# An Antibody Fv Against a Helical Face of FliS

A helical surface that mixes hydrocarbon side chains with amides and carboxylates poses a double problem: a partner must cover the nonpolar groups while leaving their polar neighbours with hydrogen bonds or access to water. The flagellar secretion chaperone FliS from Simiduia presents such a surface, approached here by an antibody Fv. All structures and effects on binding below are computed estimates, untested by experiment.

Target sequence: MIGRSNINAYTKVKNETSVESADAHRLIELLYDGALERIAQAKGAQTQGRIDIRGAKISHAVNIVMGLRDALDPDQGKDIADNLDALYDYIQRLLLSAHRESSLEKLDEAAGLLTQLSATWKEISPTH

Starting Fv: VH: QVQLVQSGAEVKKPGASVKVSCKAFGYTFASFLIHWVRQAPGQGLEWVGWIFPYANLTNYAQKFQGRVTMTRDTSISTAYMELSRLRSDDTAVYYCARSDLSRRAFDIWGQGTMVTVSS VL: DIQMTQSPSSVSASVGDRVTIACRASESVGSYLNWYQQRPGKAPQLLIYAASTLQSGVPSRFSGSGSGTDFTLTINSLQPEDFATYYCQQGYAMRPTFGGGTKLEIK

Backbone model:
Amino acid sequence: MIGRSNINAYTKVKNETSVESADAHRLIELLYDGALERIAQAKGAQTQGRIDIRGAKISHAVNIVMGLRDALDPDQGKDIADNLDALYDYIQRLLLSAHRESSLEKLDEAAGLLTQLSATWKEISPTH
Amino acid sequence: QVQLVQSGAEVKKPGASVKVSCKAFGYTFASFLIHWVRQAPGQGLEWVGWIFPYANLTNYAQKFQGRVTMTRDTSISTAYMELSRLRSDDTAVYYCARSDLSRRAFDIWGQGTMVTVSS
Amino acid sequence: DIQMTQSPSSVSASVGDRVTIACRASESVGSYLNWYQQRPGKAPQLLIYAASTLQSGVPSRFSGSGSGTDFTLTINSLQPEDFATYYCQQGYAMRPTFGGGTKLEIK
């Protein structure tokens, strides 16, 4: 083990999908990007008064976050996986409340947390 | 034995910055949140922010946004809080404390670091 | 941010008394309510989490109750070492907040 400071909470994705580690890293990256895109689309729909579109985009973002939760690998760090799962649960609750309450603030909070997580994930080397 | 050990007392002038360290022992540092909580003399507890070392994720109290920076070095199991543009009402004991996101309770506390800001 | 109000701000009691401290949240925090004891010159220590669950090593004379917005800490059969300040803290939001504290003085 060469002095790595970052723990990969998603090694299960590589094992379950039979993909190379670089491809697994990219799949998680795409999930973060996909969730953020759907939140941006929900914000746009809200400012245009398109409540049906807002709801569809929020539901899609919630499903993408569920994919992030399902991909967590507790065998690589149970405490990390548990804390990330709790954070994702909170993000899903924010998204659902944002739709019920028409809250741009809660959409922004959810996007902010996902943006920080995505940035951290992009800093982790795929070969490590 | 699980514990948090903080750096020593600091005396600063108004306008300066201070950086307090919090070294973790006896558990996997990256896996748990580190919170910073301060207490002015004779006053109650005031939350400053938290860092999740694994994700380098931070969240700051609104009052401190723009003046506080929380960082960590996972290779030495140490969290840091830097507070800039100090003023006399920043005089307080600064504690670090561990929590997780499921219980959200502060189960292990450092001994505290007194920061005194005086002209 | 969720405001936490403790009452009373101080209380005097004798050894052996039963003491009750109240904590009220400005909005529901579910069961994410924690209690801490702080002795003079020391760091706070966790007593109770999740409203009513005792932290390991805490004597059974301490108990917590409540949910939503109204919570209580009860000390049965007060002991001399219980002289301290007690704080509640909500963990429901990602930005936790503390009550103002209750100073318990032994007569």
């Amino acid at each position: 083990m060469i002095g790595r400071s970052n723990i990969n909470a998603y090694t299960k994705v590589k094992n379950e999908t039979s993909v190379e580690s670089a491809d697994a890293h990219r799949l998680i990256e795409l999930l973060y990007d996909g969730a953020l895109e759907r939140i941006a689309q929900a914000k746009g729909a809200q400012t245009q008064g398109r409540i049906d579109i807002r709801g569809a985009k929020i539901s899609h973002a919630v499903n993408i976050v569920m994919g992030l939760r399902d991909a967590l690998d507790p065998d690589q760090g149970k405490d990390i996986a548990d804390n990330l799962d709790a954070l994702y649960d909170y993000i899903q609750r924010l998204l659902l409340s944002a739709h019920r309450e028409s809250s741009l603030e809660k959409l922004d909070e959810a996007a902010g947390l996902l943006t920080q997580l995505s940035a951290t994930w992009k800093e982790i080397s795929p070969t490590h | 034995q699980v514990q948090l050990v903080q750096s020593g007392a600091e005396v600063k002038k108004p306008g300066a910055s201070v950086k307090v360290s919090c070294k973790a022992f006896g558990y996997t540092f990256a896996s748990f949140l580190i919170h910073w909580v301060r207490q002015a003399p004779g006053q109650g507890l005031e939350w400053v922010g938290w860092i999740f070392p694994y994700a380098n994720l931070t969240n700051y109290a609104q009052k401190f946004q723009g003046r506080v920076t929380m960082t960590r070095d996972t290779s030495i199991s140490t969290a840091y809080m830097e507070l800039s543009r100090l003023r006399s009402d920043d005089t307080a004991v600064y504690y670090c404390a561990r929590s997780d996101l499921s219980r959200r309770a502060f189960d292990i506390w450092g001994q505290g670091t007194m920061v005194t800001v005086s002209s | 941010d969720i405001q936490m109000t403790q009452s009373p701000s101080s209380v005097s009691a004798s050894v052996g008394d039963r003491v009750t401290i109240a904590c009220r949240a400005s909005e529901s925090v579910g069961s994410y309510l924690n209690w801490y004891q702080q002795r003079p010159g020391k760091a706070p220590q966790l007593l109770i989490y999740a409203a009513s669950t005792l932290q390991s090593g805490v004597p059974s004379r301490f108990s917590g109750s409540g949910s939503g917005t109204d919570f209580t800490l009860t000390i049965n059969s007060l002991q001399p070492e219980d002289f301290a300040t007690y704080y509640c803290q909500q963990g429901y939001a990602m930005r936790p907040t503390f009550g103002g504290g209750t100073k318990l003085e032994i007569k």

HC and LC mark residues of the antibody's heavy and light chains, and residues without a prefix belong to FliS. Numbering is sequential along each chain and follows no antibody convention. Each round is compared with the reference, the best design up to that point.

## The heavy-chain loops around Asn83 and Gln116

Round 1 changes HC phenylalanine 32 to aspartate, HC tyrosine 54 to leucine and HC leucine 101 to tyrosine, and is predicted to impair binding. In the reference, HC Phe32 rests on Asp79, HC Tyr54 covers Ile7, Ile80 and Leu84, and HC Leu101 meets Asn83 and Leu87. The variant cannot be placed reliably. Repulsion between the new carboxylate and Asp79 is one plausible cause.

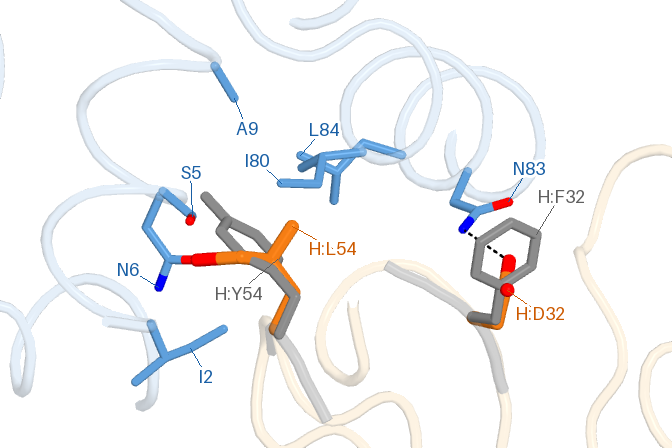
HC tyrosine 54 to leucine and HC phenylalanine 32 to aspartate near Ile80, Asn83 and Leu84, with old side chains gray, new ones orange and target residues blue. Here and below, any dashes link polar atoms that lie close in one sampled model; the discussion ignores those that don't recur across predictions.

Round 2, HC tyrosine 54 to lysine with HC leucine 101 to glutamine, is disfavored by the calculation. No dependable binding geometry emerges. Both replacements put polar groups where the reference touches hydrocarbon, at Ile80, Leu84 and Leu87, and such groups probably gain little there in return for shedding water.

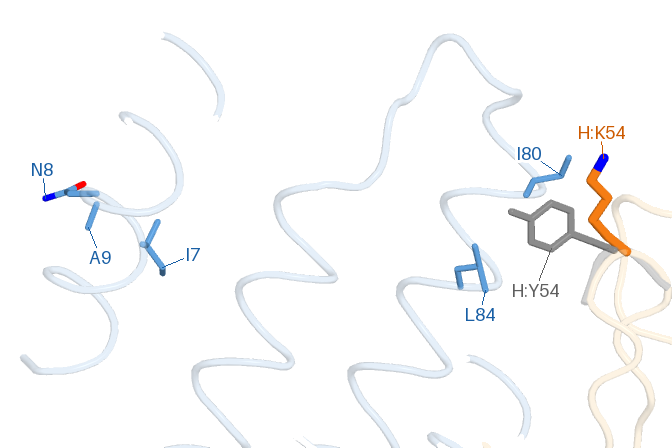
HC tyrosine 54 to lysine, with Ile7, Ile80 and Leu84.

Round 3 takes HC leucine 57 to glutamine and HC threonine 58 to histidine, and the modelled interaction gets weaker. Beforehand, HC Leu57 lies against Gln116, which HC Thr58 only grazes. Both new side chains can form hydrogen bonds, but the model is too uncertain to show whether either finds a partner.

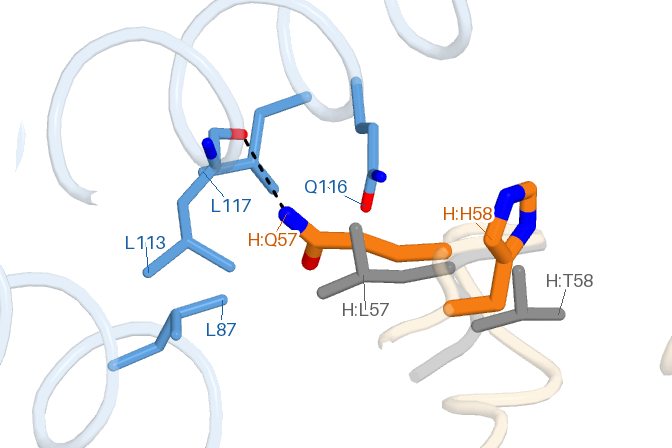
HC leucine 57 to glutamine and HC threonine 58 to histidine, near Leu113 and Gln116.

In round 4, HC serine 31 to alanine accompanies HC tyrosine 54 to lysine, and the variant is inferior by the score. In the reference, HC Ser31 touches Asp79 and hydrogen-bonds to Asn83 through its backbone, as alanine also could. The variant's placement is unresolved, but suspicion falls on the lysine it shares with round 2.

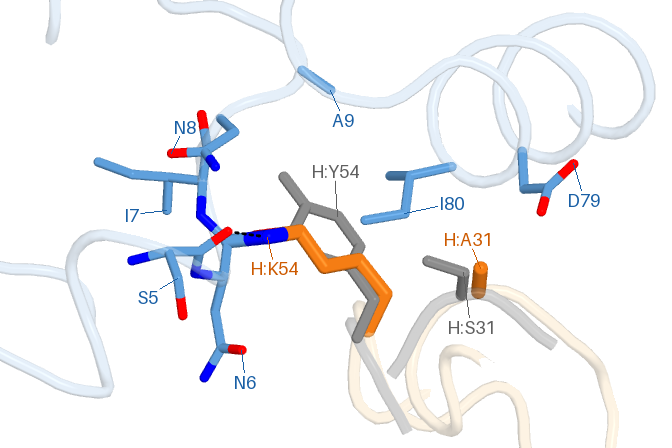
HC tyrosine 54 to lysine and HC serine 31 to alanine, with Ile7, Asp79 and Ile80.

Round 5 converts HC phenylalanine 52 to serine and HC leucine 57 to phenylalanine, giving a variant predicted to bind worse. HC Phe52 ordinarily covers Asn83 and Leu84, a surface that serine is probably too small to span. Crowding near Gln116 by the new ring is also possible, though no trustworthy complex settles the matter. The starting Fv remains the reference.

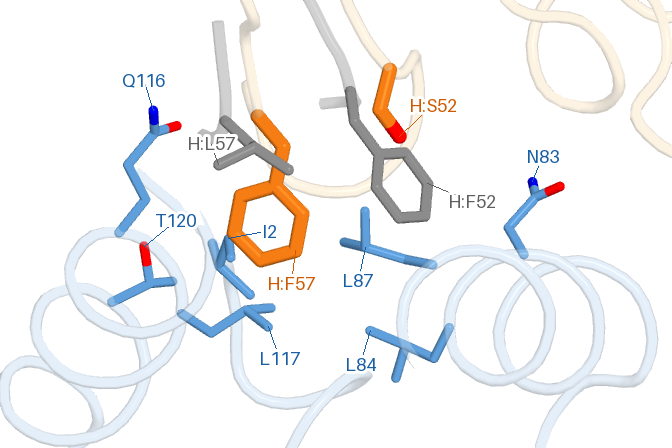
HC leucine 57 to phenylalanine and HC phenylalanine 52 to serine, with Asn83, Leu84 and Gln116.

## The surface from Asp79 to Leu117

Round 6 changes HC phenylalanine 32 to leucine and HC leucine 57 to asparagine, and the calculation favors the pair. HC Leu32 gives up the contact with Asp79 and only brushes Asn83. Where HC Leu57 leans on Gln116, HC Asn57 fits against Leu87, Leu113 and Leu117 and hydrogen-bonds to Gln116 and the backbone of Leu113. HC Thr58 also gains a hydrogen bond to Gln116, and HC Leu101 reaches Ala86. The compact amide appears to suit this mixed surface, although its effect is not isolated. Both replacements enter the reference.

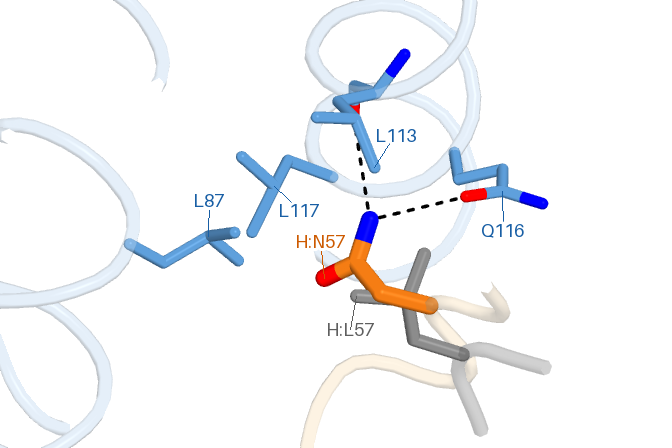
HC leucine 57 to asparagine, among Leu87, Leu113, Gln116 and Leu117.

Round 7 combines HC asparagine 57 to leucine, HC serine 102 to tyrosine and LC methionine 94 to leucine, and is predicted to improve binding. HC Leu57 forfeits the amide's hydrogen bonds but touches Leu87, Leu113 and Gln116. Whereas HC Ser102 scarcely reaches Asn83, HC Tyr102 lies across Asp82 and Asn83 and hydrogen-bonds to Asp79. LC Leu94 keeps the methionine's contact with Tyr90 and adds Leu113, while HC Leu101 slips off Ala86. Broader coverage may outweigh the lost bonds, and all three replacements are carried forward.

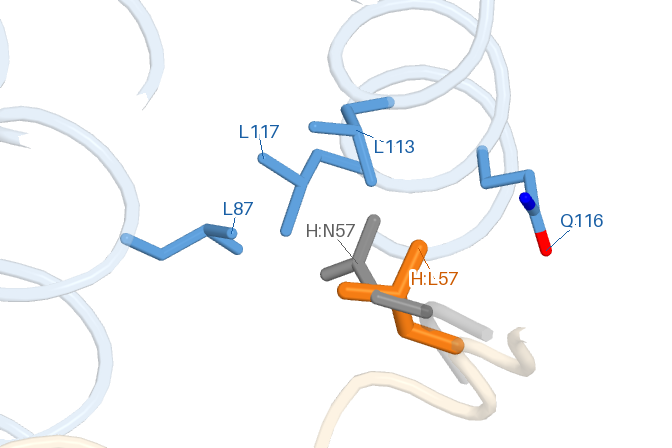
HC asparagine 57 to leucine, with Leu87, Leu113, Gln116 and Leu117.

Round 8, HC serine 31 to alanine alone, leaves predicted binding essentially unchanged. The residue's packing moves from Ile80 to Asp79, its backbone still bonds to Asn83, and HC Tyr102 loses its hydrogen bond to Asp79. The serine hydroxyl thus seems to contribute little. The reference keeps HC Ser31.

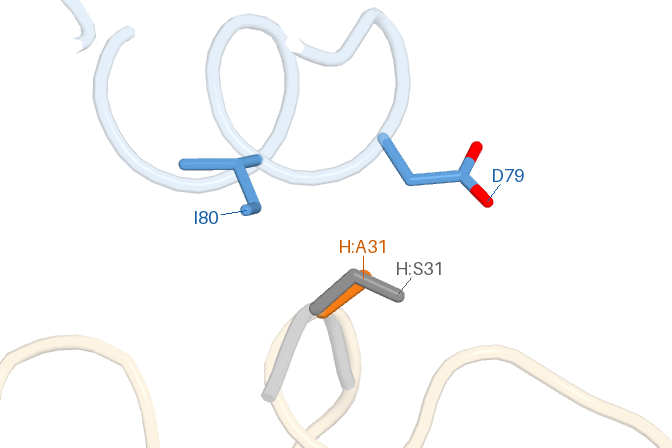
HC serine 31 to alanine, beside Asp79 and Ile80.

Round 9 takes HC phenylalanine 52 to valine and HC tyrosine 54 to asparagine, and the modelled interaction gets much weaker. Together the reference's rings cover Ile7, Ile80, Asn83 and Leu84, and HC Tyr54 also hydrogen-bonds to the backbone of Ile7 and Ala9. The variant finds no convincing position, presumably because smaller side chains cannot supply this broad cover.

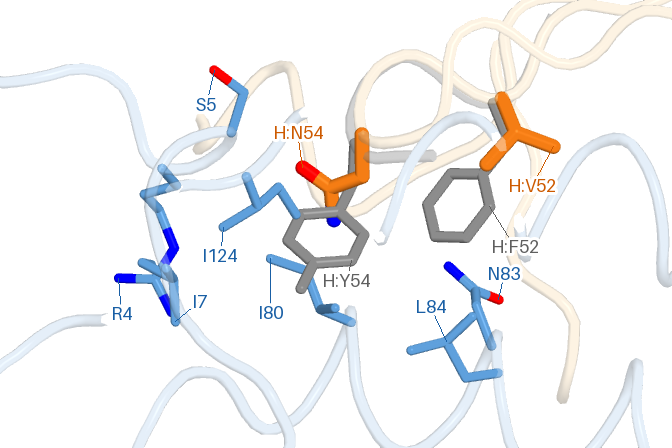
HC tyrosine 54 to asparagine and HC phenylalanine 52 to valine, overlaid on the reference pose near Ile7, Ile80, Asn83 and Leu84.

Round 10, HC leucine 101 to methionine alone, is superior by the score. Both residues touch Asn83 and bond to it through their backbone, but methionine also reaches Ala86 and Leu87. Its longer, unbranched chain probably follows this nonpolar surface more closely. Nearby, HC Tyr102 gains Ala86 and loses its hydrogen bond to Asp79, and HC Ser31 leaves Ile80. HC Met101 joins the reference.

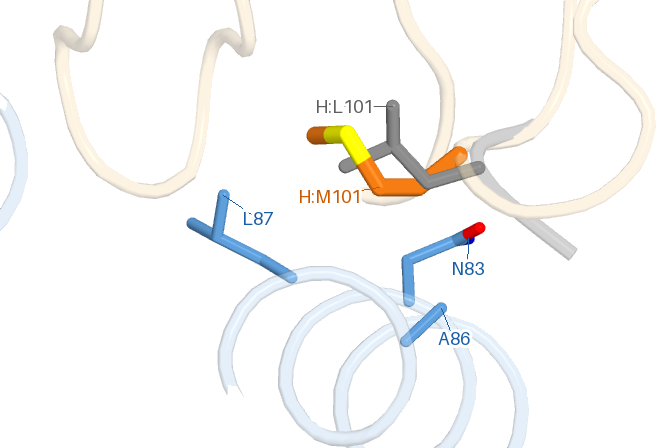
HC leucine 101 to methionine, with Asn83, Ala86 and Leu87.

## The loops facing Tyr90, Gln116 and Thr120

Round 11 brings HC threonine 58 to phenylalanine, HC aspartate 100 to phenylalanine and LC tyrosine 92 to histidine, and is strongly disfavored by the calculation. In the reference, HC Thr58 bonds to Gln116 through both backbone and side chain, while HC Asp100 and LC Tyr92 merely skim Asn83 and Tyr90, respectively. Losing the threonine hydroxyl or distorting a loop could matter, but without a reliable complex the cause stays open.

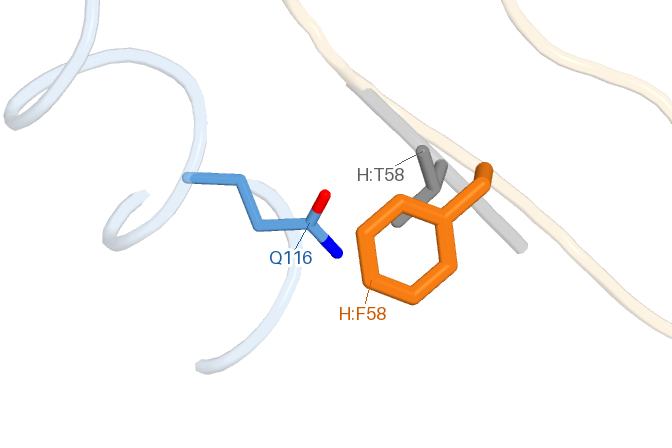
HC threonine 58 to phenylalanine, beside Gln116.

Round 12 pairs HC leucine 32 to valine with LC leucine 94 to tyrosine, and the variant is predicted to bind far worse. HC Leu32 has only a marginal contact with Asn83 to lose, whereas LC Leu94 sits against Tyr90 and Leu113. A rigid phenol may be too bulky for a place that accepts leucine and methionine, though the new contacts cannot be assigned.

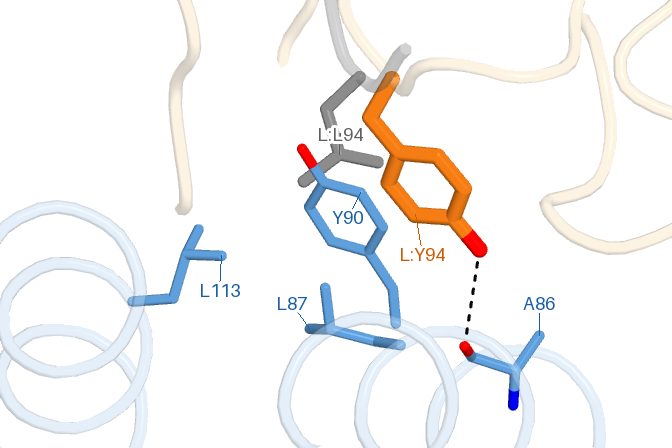
LC leucine 94 to tyrosine, with Leu87, Tyr90 and Leu113.

Round 13, HC alanine 55 to glutamine with HC methionine 101 to arginine, is predicted to impair binding severely. The original residues make backbone hydrogen bonds to Thr120 and Asn83, respectively, and the variant has no well-defined arrangement. Arginine would bring charge to the nonpolar Ala86 and Leu87, and glutamine might obstruct the close approach to Thr120.

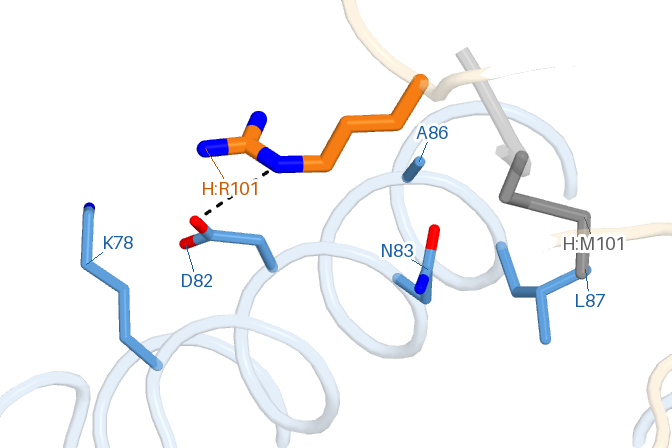
HC methionine 101 to arginine, near Asp82, Asn83, Ala86 and Leu87.

## The first heavy-chain loop and its neighbours

Round 14 changes HC serine 31 to alanine and HC leucine 32 to phenylalanine, and the modelled interaction gets stronger. HC Ala31 retains the Asp79 contact and the backbone bond to Asn83 while adding Ile80. HC Phe32 trades leucine's glancing touch on Asn83 for packing against Asp79, and HC Phe52 gains Leu87. Alanine's neutrality in round 8 points toward the ring, but the background now differs, so the credit stays with the pair. Both are retained.

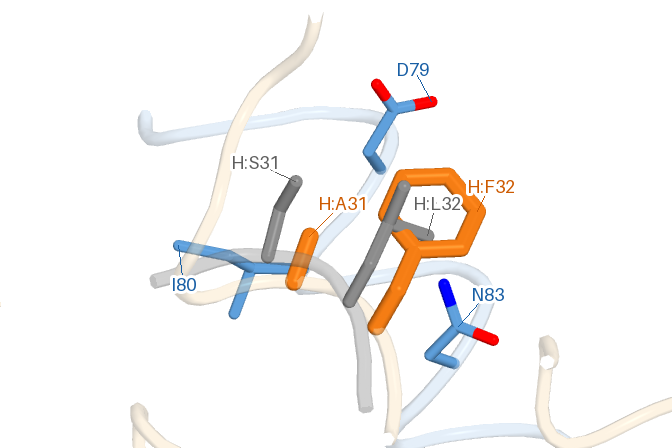
HC serine 31 to alanine and HC leucine 32 to phenylalanine, with Asp79, Ile80 and Asn83.

Round 15 combines HC phenylalanine 32 to arginine, HC tyrosine 54 to isoleucine and HC threonine 58 to asparagine, and is far inferior by the score. It removes the rings covering Asp79, Ile80 and Leu84 and alters the residue whose backbone bonds to Gln116. No credible placement results, so any attraction between arginine and Asp79 appears insufficient to compensate.

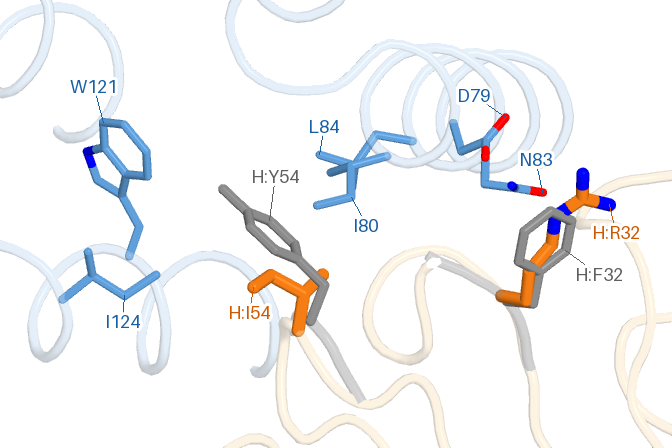
HC tyrosine 54 to isoleucine and HC phenylalanine 32 to arginine, superimposed on the reference pose by Asp79, Ile80 and Leu84.

Round 16 takes HC tyrosine 54 to threonine, HC leucine 57 to phenylalanine and HC tyrosine 102 to tryptophan, and the calculation heavily disfavors it. Threonine may leave Ile80 and Leu84 uncovered, while the larger residues may crowd the former contacts with Leu113, Gln116 and Ala86. The geometry is too uncertain to distinguish these explanations.

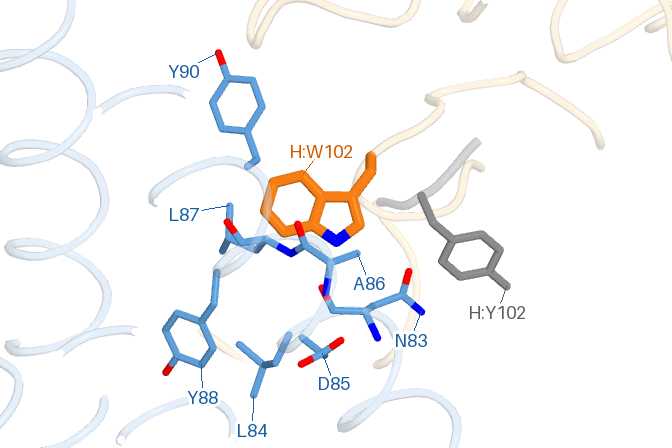
HC tyrosine 102 to tryptophan, overlaid on the reference pose near Asn83, Ala86 and Tyr90.

Round 17, HC threonine 28 to serine with HC leucine 57 to glutamine, is predicted to bind much worse. The Fv shifts on the target. Whereas HC Thr28 grazes Asp79, HC Ser28 touches and hydrogen-bonds to Glu109. HC Gln57 abandons Leu113 and Gln116 for faint contact with Asp82 and Asn83, and HC Thr58 loses its backbone bond to Gln116. The glutamine, shared with round 3, is the likelier cause, although neither round isolates it.

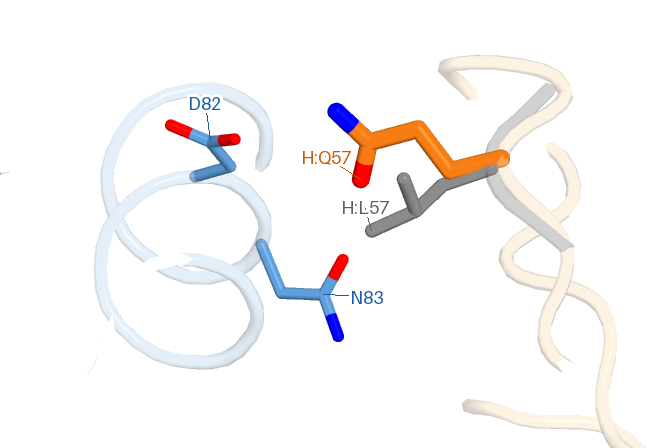
HC leucine 57 to glutamine near Asp82 and Asn83, with the reference binder laid onto the variant's pose.

## The interface as a whole

The best design is that of round 14, predicted to bind far better than the start. Its net replacements are HC serine 31 to alanine, HC leucine 101 to methionine, HC serine 102 to tyrosine and LC methionine 94 to leucine.

Final Fv: VH: QVQLVQSGAEVKKPGASVKVSCKAFGYTFAAFLIHWVRQAPGQGLEWVGWIFPYANLTNYAQKFQGRVTMTRDTSISTAYMELSRLRSDDTAVYYCARSDMYRRAFDIWGQGTMVTVSS VL: DIQMTQSPSSVSASVGDRVTIACRASESVGSYLNWYQQRPGKAPQLLIYAASTLQSGVPSRFSGSGSGTDFTLTINSLQPEDFATYYCQQGYALRPTFGGGTKLEIK

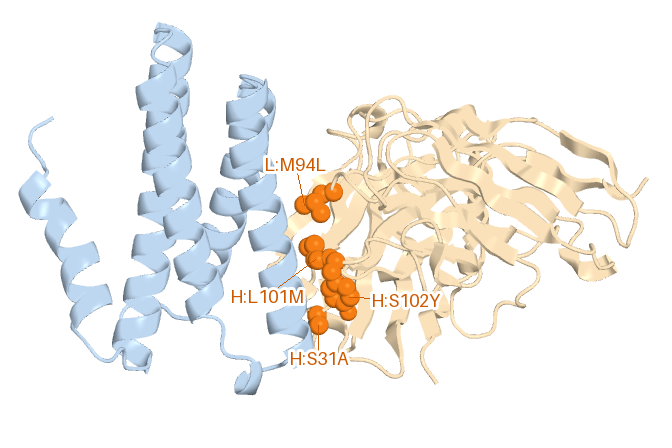
The whole final complex, with FliS pale blue, the Fv pale orange and side chains that differ from the start as orange spheres.

The predictions favor broad nonpolar coverage held in register by backbone hydrogen bonds. Aromatic rings suit HC 32 against Asp79, HC 52 against Leu84 and Leu87, HC 54 against Ile80 and Leu84, and HC 102 against Ala86. A flexible nonpolar chain at HC 101, reaching Ala86 and Leu87, is the only gain traced to a single replacement. Leucine suits LC 94 beside Tyr90 and Leu113, leucine or asparagine fits HC 57, and alanine or serine serves at HC 31. The backbone bonds link HC 31 and HC 101 to Asn83, HC 55 to Thr120, HC 58 to Gln116 and LC 94 to Tyr90.

The calculations argue against removing the rings at HC 52 and HC 54, placing charge at HC 32 or HC 101, using glutamine or phenylalanine at HC 57, and putting rings at HC 58 or LC 94. Each of these cautions rests on combined replacements, so the cost at any single position remains an inference.